The target is a DUF2528 family protein from Serratia.

Target sequence: MNTIKWYDIIWEAHEDSPVLTVEIDPAVCTLDTLFGINDAFDHADERLAENDGDLLLTVLKMLGAHCFRQAMNDDWLQAGLYDQFRHGHVDGWPPLDGSCGITIINCDAPSIHYSEMHVSEVAR

Starting antibody Fv, with heavy (HC) and light (LC) chains each numbered sequentially: VH: QVQLVQSGAEVKKPGASVKVSCKASGYTFKVYRMHWVRQAPGQGLEWMGETYDLIDLITYNEKFKGKATMTRDTSTSTAYMELSSLRSEDTAVYYCTIKINGPKSLDYWGQGTLVTVSS VL: DIVMTQTPLSLSVTPGQPASISCRSSQSLLWFGINNGLEWYLQKPGQSPKLLIYKASNRYSGVPDRFSGSGSGTDFTLKISRVEAEDVGVYYCFQSLQSPYTFGQGTKLEIK

This is the structural model for those sequences.
Amino acid sequence: MNTIKWYDIIWEAHEDSPVLTVEIDPAVCTLDTLFGINDAFDHADERLAENDGDLLLTVLKMLGAHCFRQAMNDDWLQAGLYDQFRHGHVDGWPPLDGSCGITIINCDAPSIHYSEMHVSEVAR
Amino acid sequence: QVQLVQSGAEVKKPGASVKVSCKASGYTFKVYRMHWVRQAPGQGLEWMGETYDLIDLITYNEKFKGKATMTRDTSTSTAYMELSSLRSEDTAVYYCTIKINGPKSLDYWGQGTLVTVSS
Amino acid sequence: DIVMTQTPLSLSVTPGQPASISCRSSQSLLWFGINNGLEWYLQKPGQSPKLLIYKASNRYSGVPDRFSGSGSGTDFTLKISRVEAEDVGVYYCFQSLQSPYTFGQGTKLEIK
């Protein structure tokens, strides 16, 4: 059954566990679309093999990394940057406004916390 | 270096079947998409279908459903295409080809296998 | 199915002169505004096809710079700036956007 579904992509290793929520429409986000996204970036076959051939899972993990990288910008919601990101072709991604069958519903803005830093002296 | 070596030419009678092999070397067999293309004598190229073992994908051009059966044997790095119920119009050269996707575009073709169907 | 139409179907060119081959698709090959799923192949006499151009305008490794591809959407062109004797063969456009993938009819290039 090819129905529209929502997915949460969670950055669990990050202290705040930020969440990206997306809607997938499989009538538009077909296998050809997903292959096109995965194949646009280096190591496509290796990523797919790491996820046991699950193409959707592979692309969703890539999307999480992509979106959280953009969302870490302090200006994320200012001057329409969020809308430009969704409707534009950012870093080789198709638009994430539903036109390729992927719609961003919500994306937490992850923070870099000073408390996650570790300092050690190294020899010269 | 990727290499695709196909089985030799075949002459068959109408109604028989034939199995064309395509052995790959120089690349991990299961991680590439393999396509099959045919070319009837003096004619153009025609896409028949593809396989991708990593996700057990098999996609046929509807024109060849029921005629062609594509399989792969990862233990020998060999792909197969079987043509059934051969007719004279199935006389053609059959190619296997792969395209390793990503920012680097690669294109490797087998040498082609002539299948001749004559009474 | 996406129909690919090539013109001309046959081309006779004097060595050193330019050549141009047109390919038109029945549907846009533009993949989400980013690139086009359009490739050009050359099949020399007695050989397997070989990739010349991918994504409409990118030359494949080892392809001489006298070959160039252009166009977007439904109209695409392959140009050879100066035809050489080794360029003889049949040129095919191919759409890789949507299954079933389809070739154009081919354009036979000959030397006058």

All structures and binding outcomes here come from computation, not from experiments.

## Mutant 1

HC Asn101→Leu/Gly102→Ile makes two CDR-H3 positions hydrophobic. Both original residues engage target Asp39, HC Asn101 by packing and HC Gly102 through a hydrogen bond between backbones.

Computed binding is essentially unchanged, so the starting design stays. Neither new residue keeps a steady contact, and HC Pro103 loses target Ala40 and Phe41. However, HC Tyr32 now meets target Asp45 and hydrogen-bonds to Glu46, which may offset the losses.

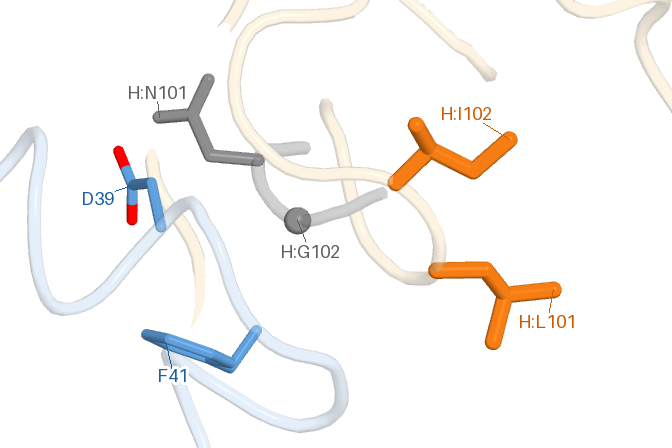
HC Asn101→Leu/Gly102→Ile near target Asp39 and Phe41, with old side chains gray, new ones orange and target residues blue. Only one of the repeated predictions is pictured each time, with dashes for its possible hydrogen bonds; the text follows the consensus of the predictions, so the two can differ.

## Mutant 2

HC Tyr27→Trp/Tyr52→Asp replaces two tyrosines. HC Tyr27 has no stable target contact, while HC Tyr52 in CDR-H2 lies against target Phe35 and Leu48 and hydrogen-bonds to Asp45.

The pair is expected to reduce affinity and is dropped. No reliable pose emerges, but a plausible cause is that aspartate removes hydrophobic cover and brings negative charge near target Asp45.

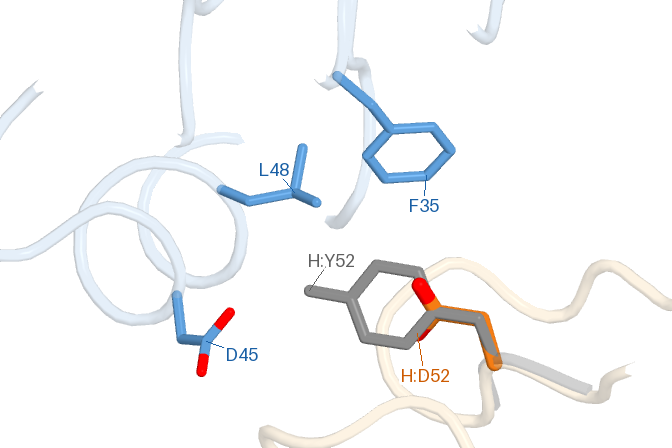
HC Tyr52→Asp, overlaid on the earlier pose, with target Phe35, Asp45 and Leu48.

## Mutant 3

LC Gly33→Glu/Leu97→Phe changes a CDR-L1 glycine that grazes target His89 and a CDR-L3 leucine with no regular contact.

Computed binding goes down, and neither mutation is kept. The complex is too uncertain for contacts to explain this, though another carboxylate may suit such an acidic site poorly.

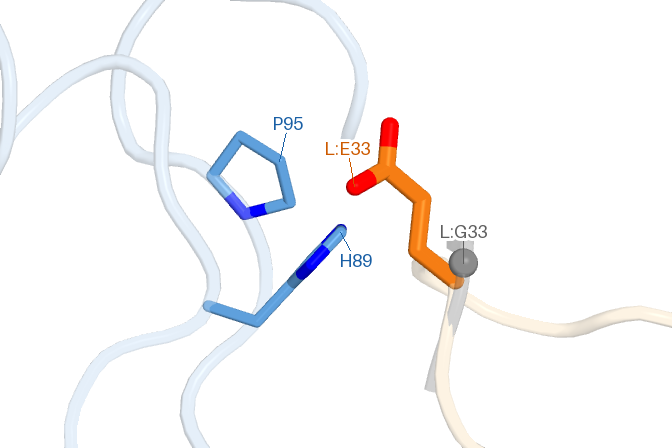
LC Gly33→Glu, placed on the earlier pose, with target His89 and Pro95.

## Mutant 4

LC Gly33→Ser/Ile34→Tyr alters the same glycine and its neighbor, which rests on target His89 and Pro94.

This is expected to reduce affinity, leaving the starting design in place. With no trustworthy pose, one can only guess that the larger side chains crowd the loop.

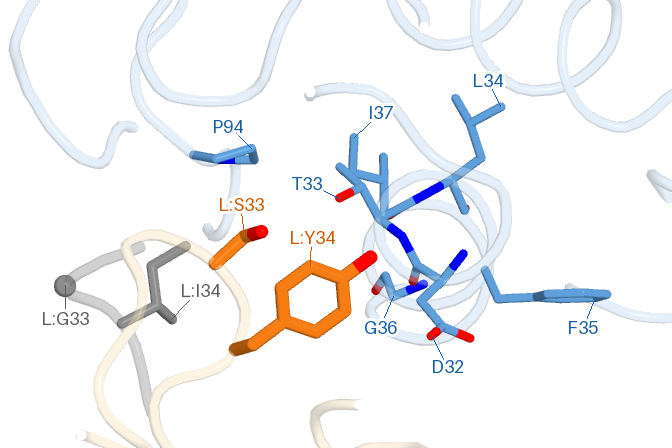
LC Gly33→Ser/Ile34→Tyr, overlaid on the earlier pose, with target Asp32 through Ile37 and Pro94.

## Mutant 5

HC Pro103→Ser/LC Phe32→Tyr changes both chains. The CDR-H3 proline sits against target Ala40, Phe41 and Asp42. The CDR-L1 phenylalanine contacts target Thr33, Pro94 and Cys100, with a backbone hydrogen bond to His89.

Computed binding goes up sharply, making this the best design so far. The pose shifts: LC Tyr32 lies along the target loop from Gly92 to Pro95 and forms a backbone-to-backbone hydrogen bond with Gly92. LC Trp31 gains hydrogen bonds to the backbones of target Gly36 and Gly92, while LC Ile34 loses its former contacts. HC Ser103 only brushes target His43 and Glu46. Removing the rigid proline may let the antibody settle differently, but neither mutation is tested alone.

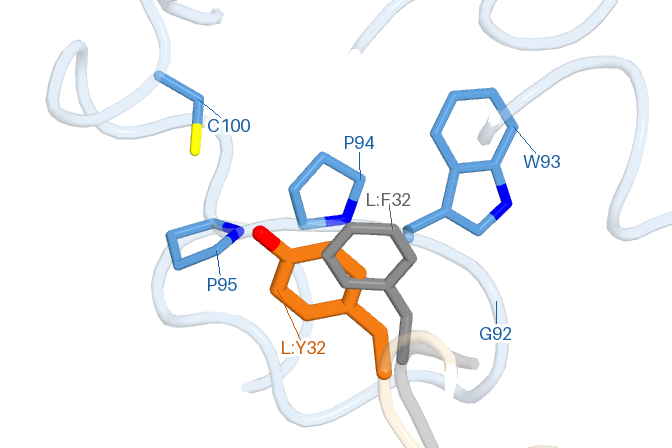
LC Phe32→Tyr, with the old binder overlaid on the new pose, beside target Gly92 through Pro95 and Cys100.

## Mutant 6

Next comes HC Asn101→Lys/LC Ser96→Thr. In the shifted pose, the asparagine only skims target Asp39 and His43 through Glu46, and the CDR-L3 serine has no steady partner.

The mutations are expected to enhance affinity, and both carry forward. HC Lys101 forms a salt bridge with target Asp39, and its backbone hydrogen-bonds to Ala44 and Asp45. LC Thr96 makes no lasting contact, so the lysine is the likelier contributor.

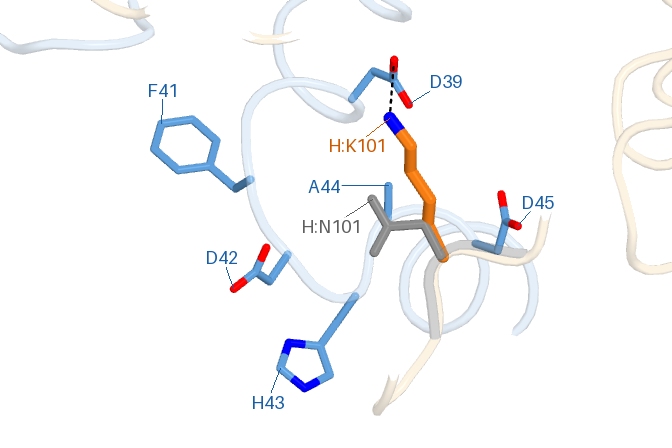
HC Asn101→Lys with target Asp39 and Phe41 through Asp45.

## Mutant 7

HC Tyr52→Phe/HC Ile100→Tyr/LC Tyr32→Leu spans three loops. HC Tyr52 still engages target Phe35, Leu48 and Asp45, HC Ile100 just reaches Asp45, and LC Tyr32 covers the target's Gly92 loop.

Computed binding goes down steeply, and the mutant is discarded. No dependable pose is available. Leucine may be a poor substitute for a flat ring against that loop, though the HC mutations could also contribute.

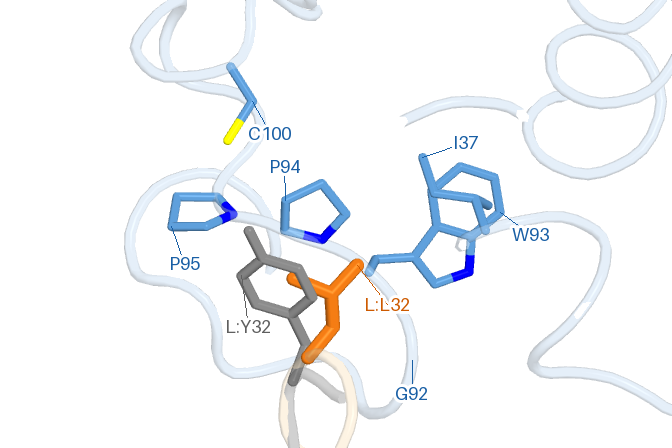
LC Tyr32→Leu, placed on the earlier pose, with target Ile37, Gly92 through Pro95 and Cys100.

## Mutant 8

HC Ser103→Pro/LC Tyr32→Phe restores two starting residues. The serine now makes a backbone hydrogen bond to target Glu46, and the tyrosine spans target Gly92 to Pro95.

The reversal is expected to reduce affinity greatly, so serine and tyrosine stay. LC Phe32 keeps the tyrosine's contacts, whereas HC Pro103 trades the hydrogen bond for packing on target Asp42 and His43. LC Ile34 also loses target Ala40. This points tentatively to the proline, which restricts the backbone and has no amide hydrogen to donate.

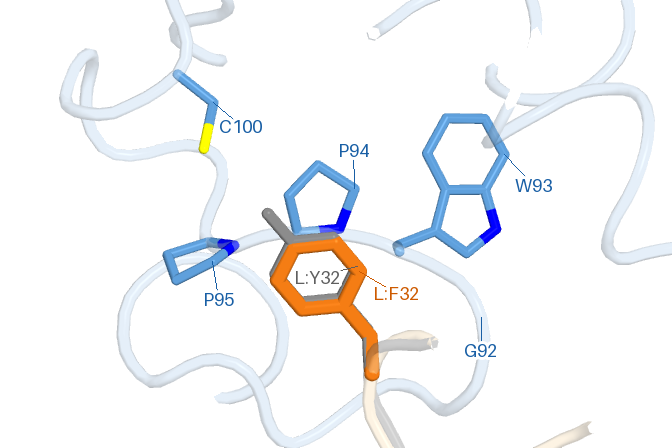
LC Tyr32→Phe with target Gly92 through Pro95 and Cys100.

## Mutant 9

HC Ile100→Ser/HC Ser103→Asp/LC Gly33→Leu replaces the serine bonded to target Glu46, plus two residues that lightly touch target Asp45 and Asp91, respectively.

Computed binding goes down by a wide margin, and nothing is retained. LC Leu33 gains packing on target His89 and Asp91, but HC Asp103 loses the Glu46 bond and HC Gly102 loses its backbone bond to target His43. Repulsion between the new aspartate and this acidic stretch is a reasonable suspect.

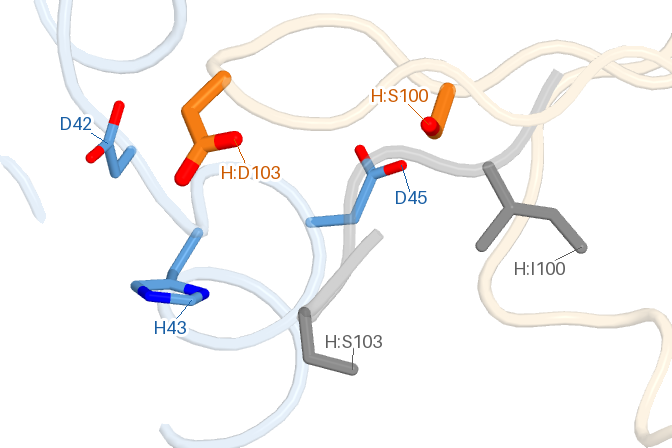
HC Ile100→Ser/Ser103→Asp, with the old binder overlaid on the new pose, near target Asp42, His43 and Asp45.

## Mutant 10

HC Ile100→Phe/LC Gly33→Lys/LC Ala56→Val revisits the two glancing contacts with target Asp45 and Asp91. The CDR-L2 alanine has no consistent contact.

Together they are expected to enhance affinity, giving a new best design so far. HC Phe100 packs against target Asp45 and Glu46. LC Lys33 lies against target Asp91 and hydrogen-bonds to the Gly88 backbone, and LC Asn36 gains a bond to the backbone of target Ala40. LC Val56 finds no steady partner, so the gain probably comes from filling out the two marginal contacts.

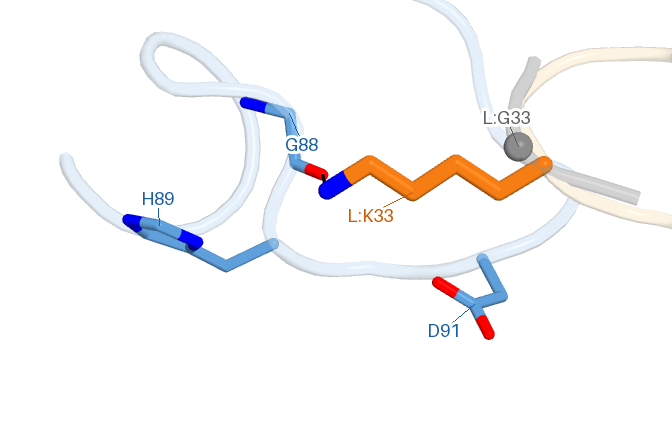
LC Gly33→Lys with target Gly88, His89 and Asp91.

## Mutant 11

HC Tyr52→Glu/Gly102→Tyr/Ser103→Thr changes the tyrosine on target Phe35, Leu48 and Asp45, plus two CDR-H3 residues. The glycine grazes target His43 and Glu46, and the serine hydrogen-bonds to both.

Computed binding goes down heavily, and the mutant is set aside. The pose shifts, with HC Glu52 barely reaching target Leu31, HC Tyr102 resting on Leu48 and HC Thr103 skimming Asp45. HC Arg33 loses its salt bridges to target Asp39 and Asp45. Charge at the hydrophobic patch and extra bulk in CDR-H3 may together displace the antibody.

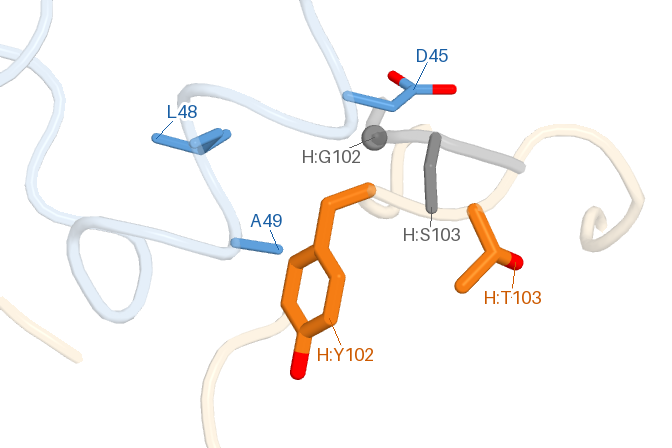
HC Gly102→Tyr/Ser103→Thr, with the old binder overlaid on the new pose, near target Asp45, Leu48 and Ala49.

## Mutant 12

HC Tyr52→Ile/Leu106→Phe makes that same tyrosine aliphatic and enlarges a CDR-H3 leucine that lacks a stable target contact.

Predicted affinity holds about level, so the best design so far stands. HC Ile52 keeps target Phe35 but loses Leu48 and the Asp45 hydrogen bond. HC Lys30, Arg33 and Leu54 gain contacts with target Ala49, Asp45 and Asp52, respectively. The tyrosine seems replaceable here, perhaps because the position stays hydrophobic and its neighbors compensate.

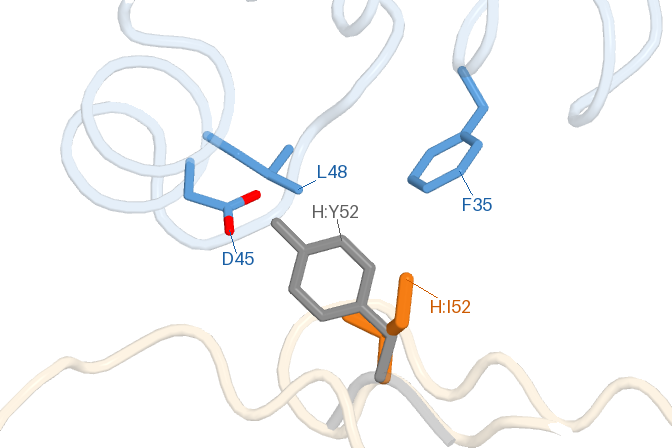
HC Tyr52→Ile with target Phe35, Asp45 and Leu48.

## Mutant 13

HC Gly102→Leu/LC Tyr32→Asp swaps the glycine near target His43 and Glu46 and the ring lying on target Gly92, Trp93 and Pro94.

This is expected to reduce affinity severely and is not kept. The binding geometry is uncertain. Since mutant 1 tolerates isoleucine at HC 102, albeit in an earlier design, suspicion falls more on replacing the ring with an acid near target Asp91.

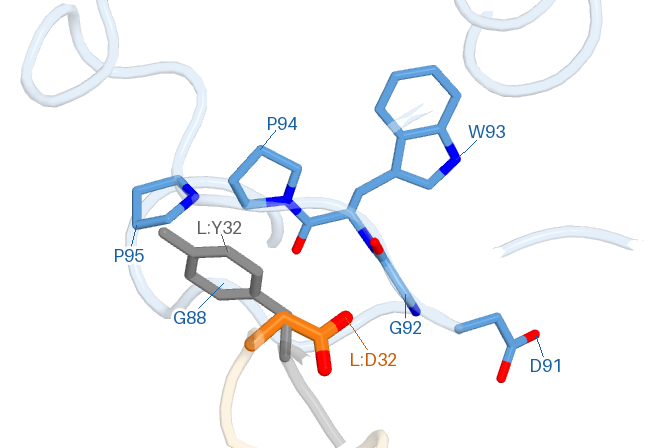
LC Tyr32→Asp with target Gly88 and Asp91 through Pro95.

## Mutant 14

LC Trp31→Asp/Lys33→Arg changes two CDR-L1 contacts. The tryptophan packs against target Gly36, Ile37 and Gly92 and hydrogen-bonds to both glycine backbones. The lysine engages target Gly88 and Asp91.

Computed binding goes down markedly, and both mutations are rejected. Neither new residue holds a steady contact. Arginine preserves the positive charge, so losing the large indole is probably the main cost, though the two effects are not separated.

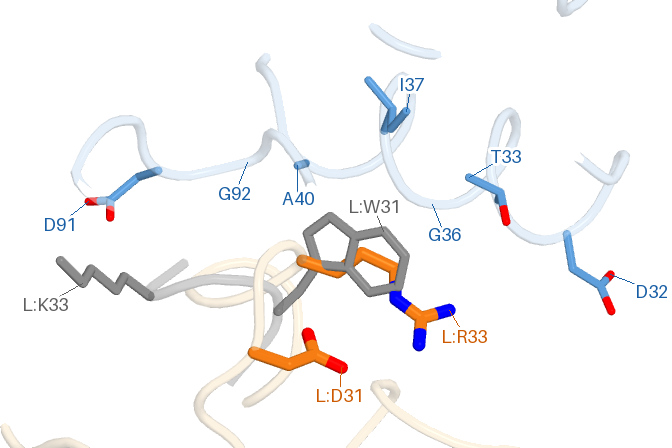
LC Trp31→Asp/Lys33→Arg with target residues including Gly36, Ile37, Asp91 and Gly92.

## What the predictions favor

The best design overall is mutant 10, with computed binding far above the start. It carries HC Ile100→Phe/Asn101→Lys/Pro103→Ser and LC Phe32→Tyr/Gly33→Lys/Ala56→Val/Ser96→Thr.

Final sequence: VH: QVQLVQSGAEVKKPGASVKVSCKASGYTFKVYRMHWVRQAPGQGLEWMGETYDLIDLITYNEKFKGKATMTRDTSTSTAYMELSSLRSEDTAVYYCTIKFKGSKSLDYWGQGTLVTVSS VL: DIVMTQTPLSLSVTPGQPASISCRSSQSLLWYKINNGLEWYLQKPGQSPKLLIYKVSNRYSGVPDRFSGSGSGTDFTLKISRVEAEDVGVYYCFQTLQSPYTFGQGTKLEIK

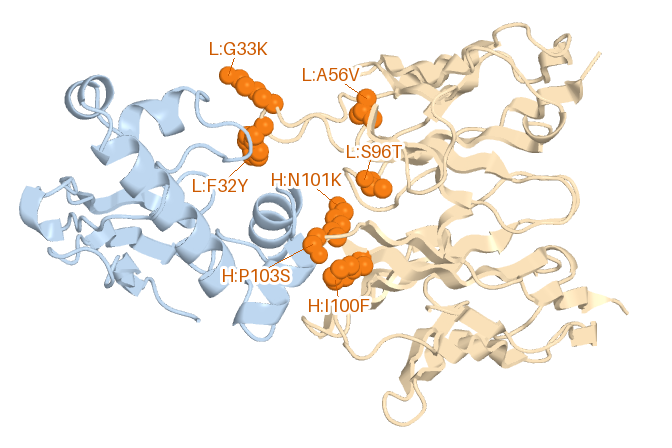
The final complex, with the target pale blue, the binder pale orange and side chains that differ from the start as orange spheres.

Every mutant combines changes, so preferences at single positions are inferences. Against the target's acidic residues, the predictions favor positive partners: HC Arg33 for Asp39 and Asp45, HC Lys101 for Asp39, LC Lys55 for Asp42, and LC Lys33 beside Asp91. In CDR-H3 they also favor phenylalanine at HC 100 for packing and a small, hydrogen-bonding serine at HC 103.

The target patch around Phe35 and Leu48 suits hydrophobic residues at HC 52, 54 and 55, with tyrosine or isoleucine acceptable at 52. Aromatics at LC 31 and 32 cover target Gly36, Ile37 and Gly92 through Pro94 while bonding to the target backbone.

The predictions argue against proline at HC 103, against removing either LC ring, and against adding acids at the interface: every mutant that introduces aspartate or glutamate lowers computed binding.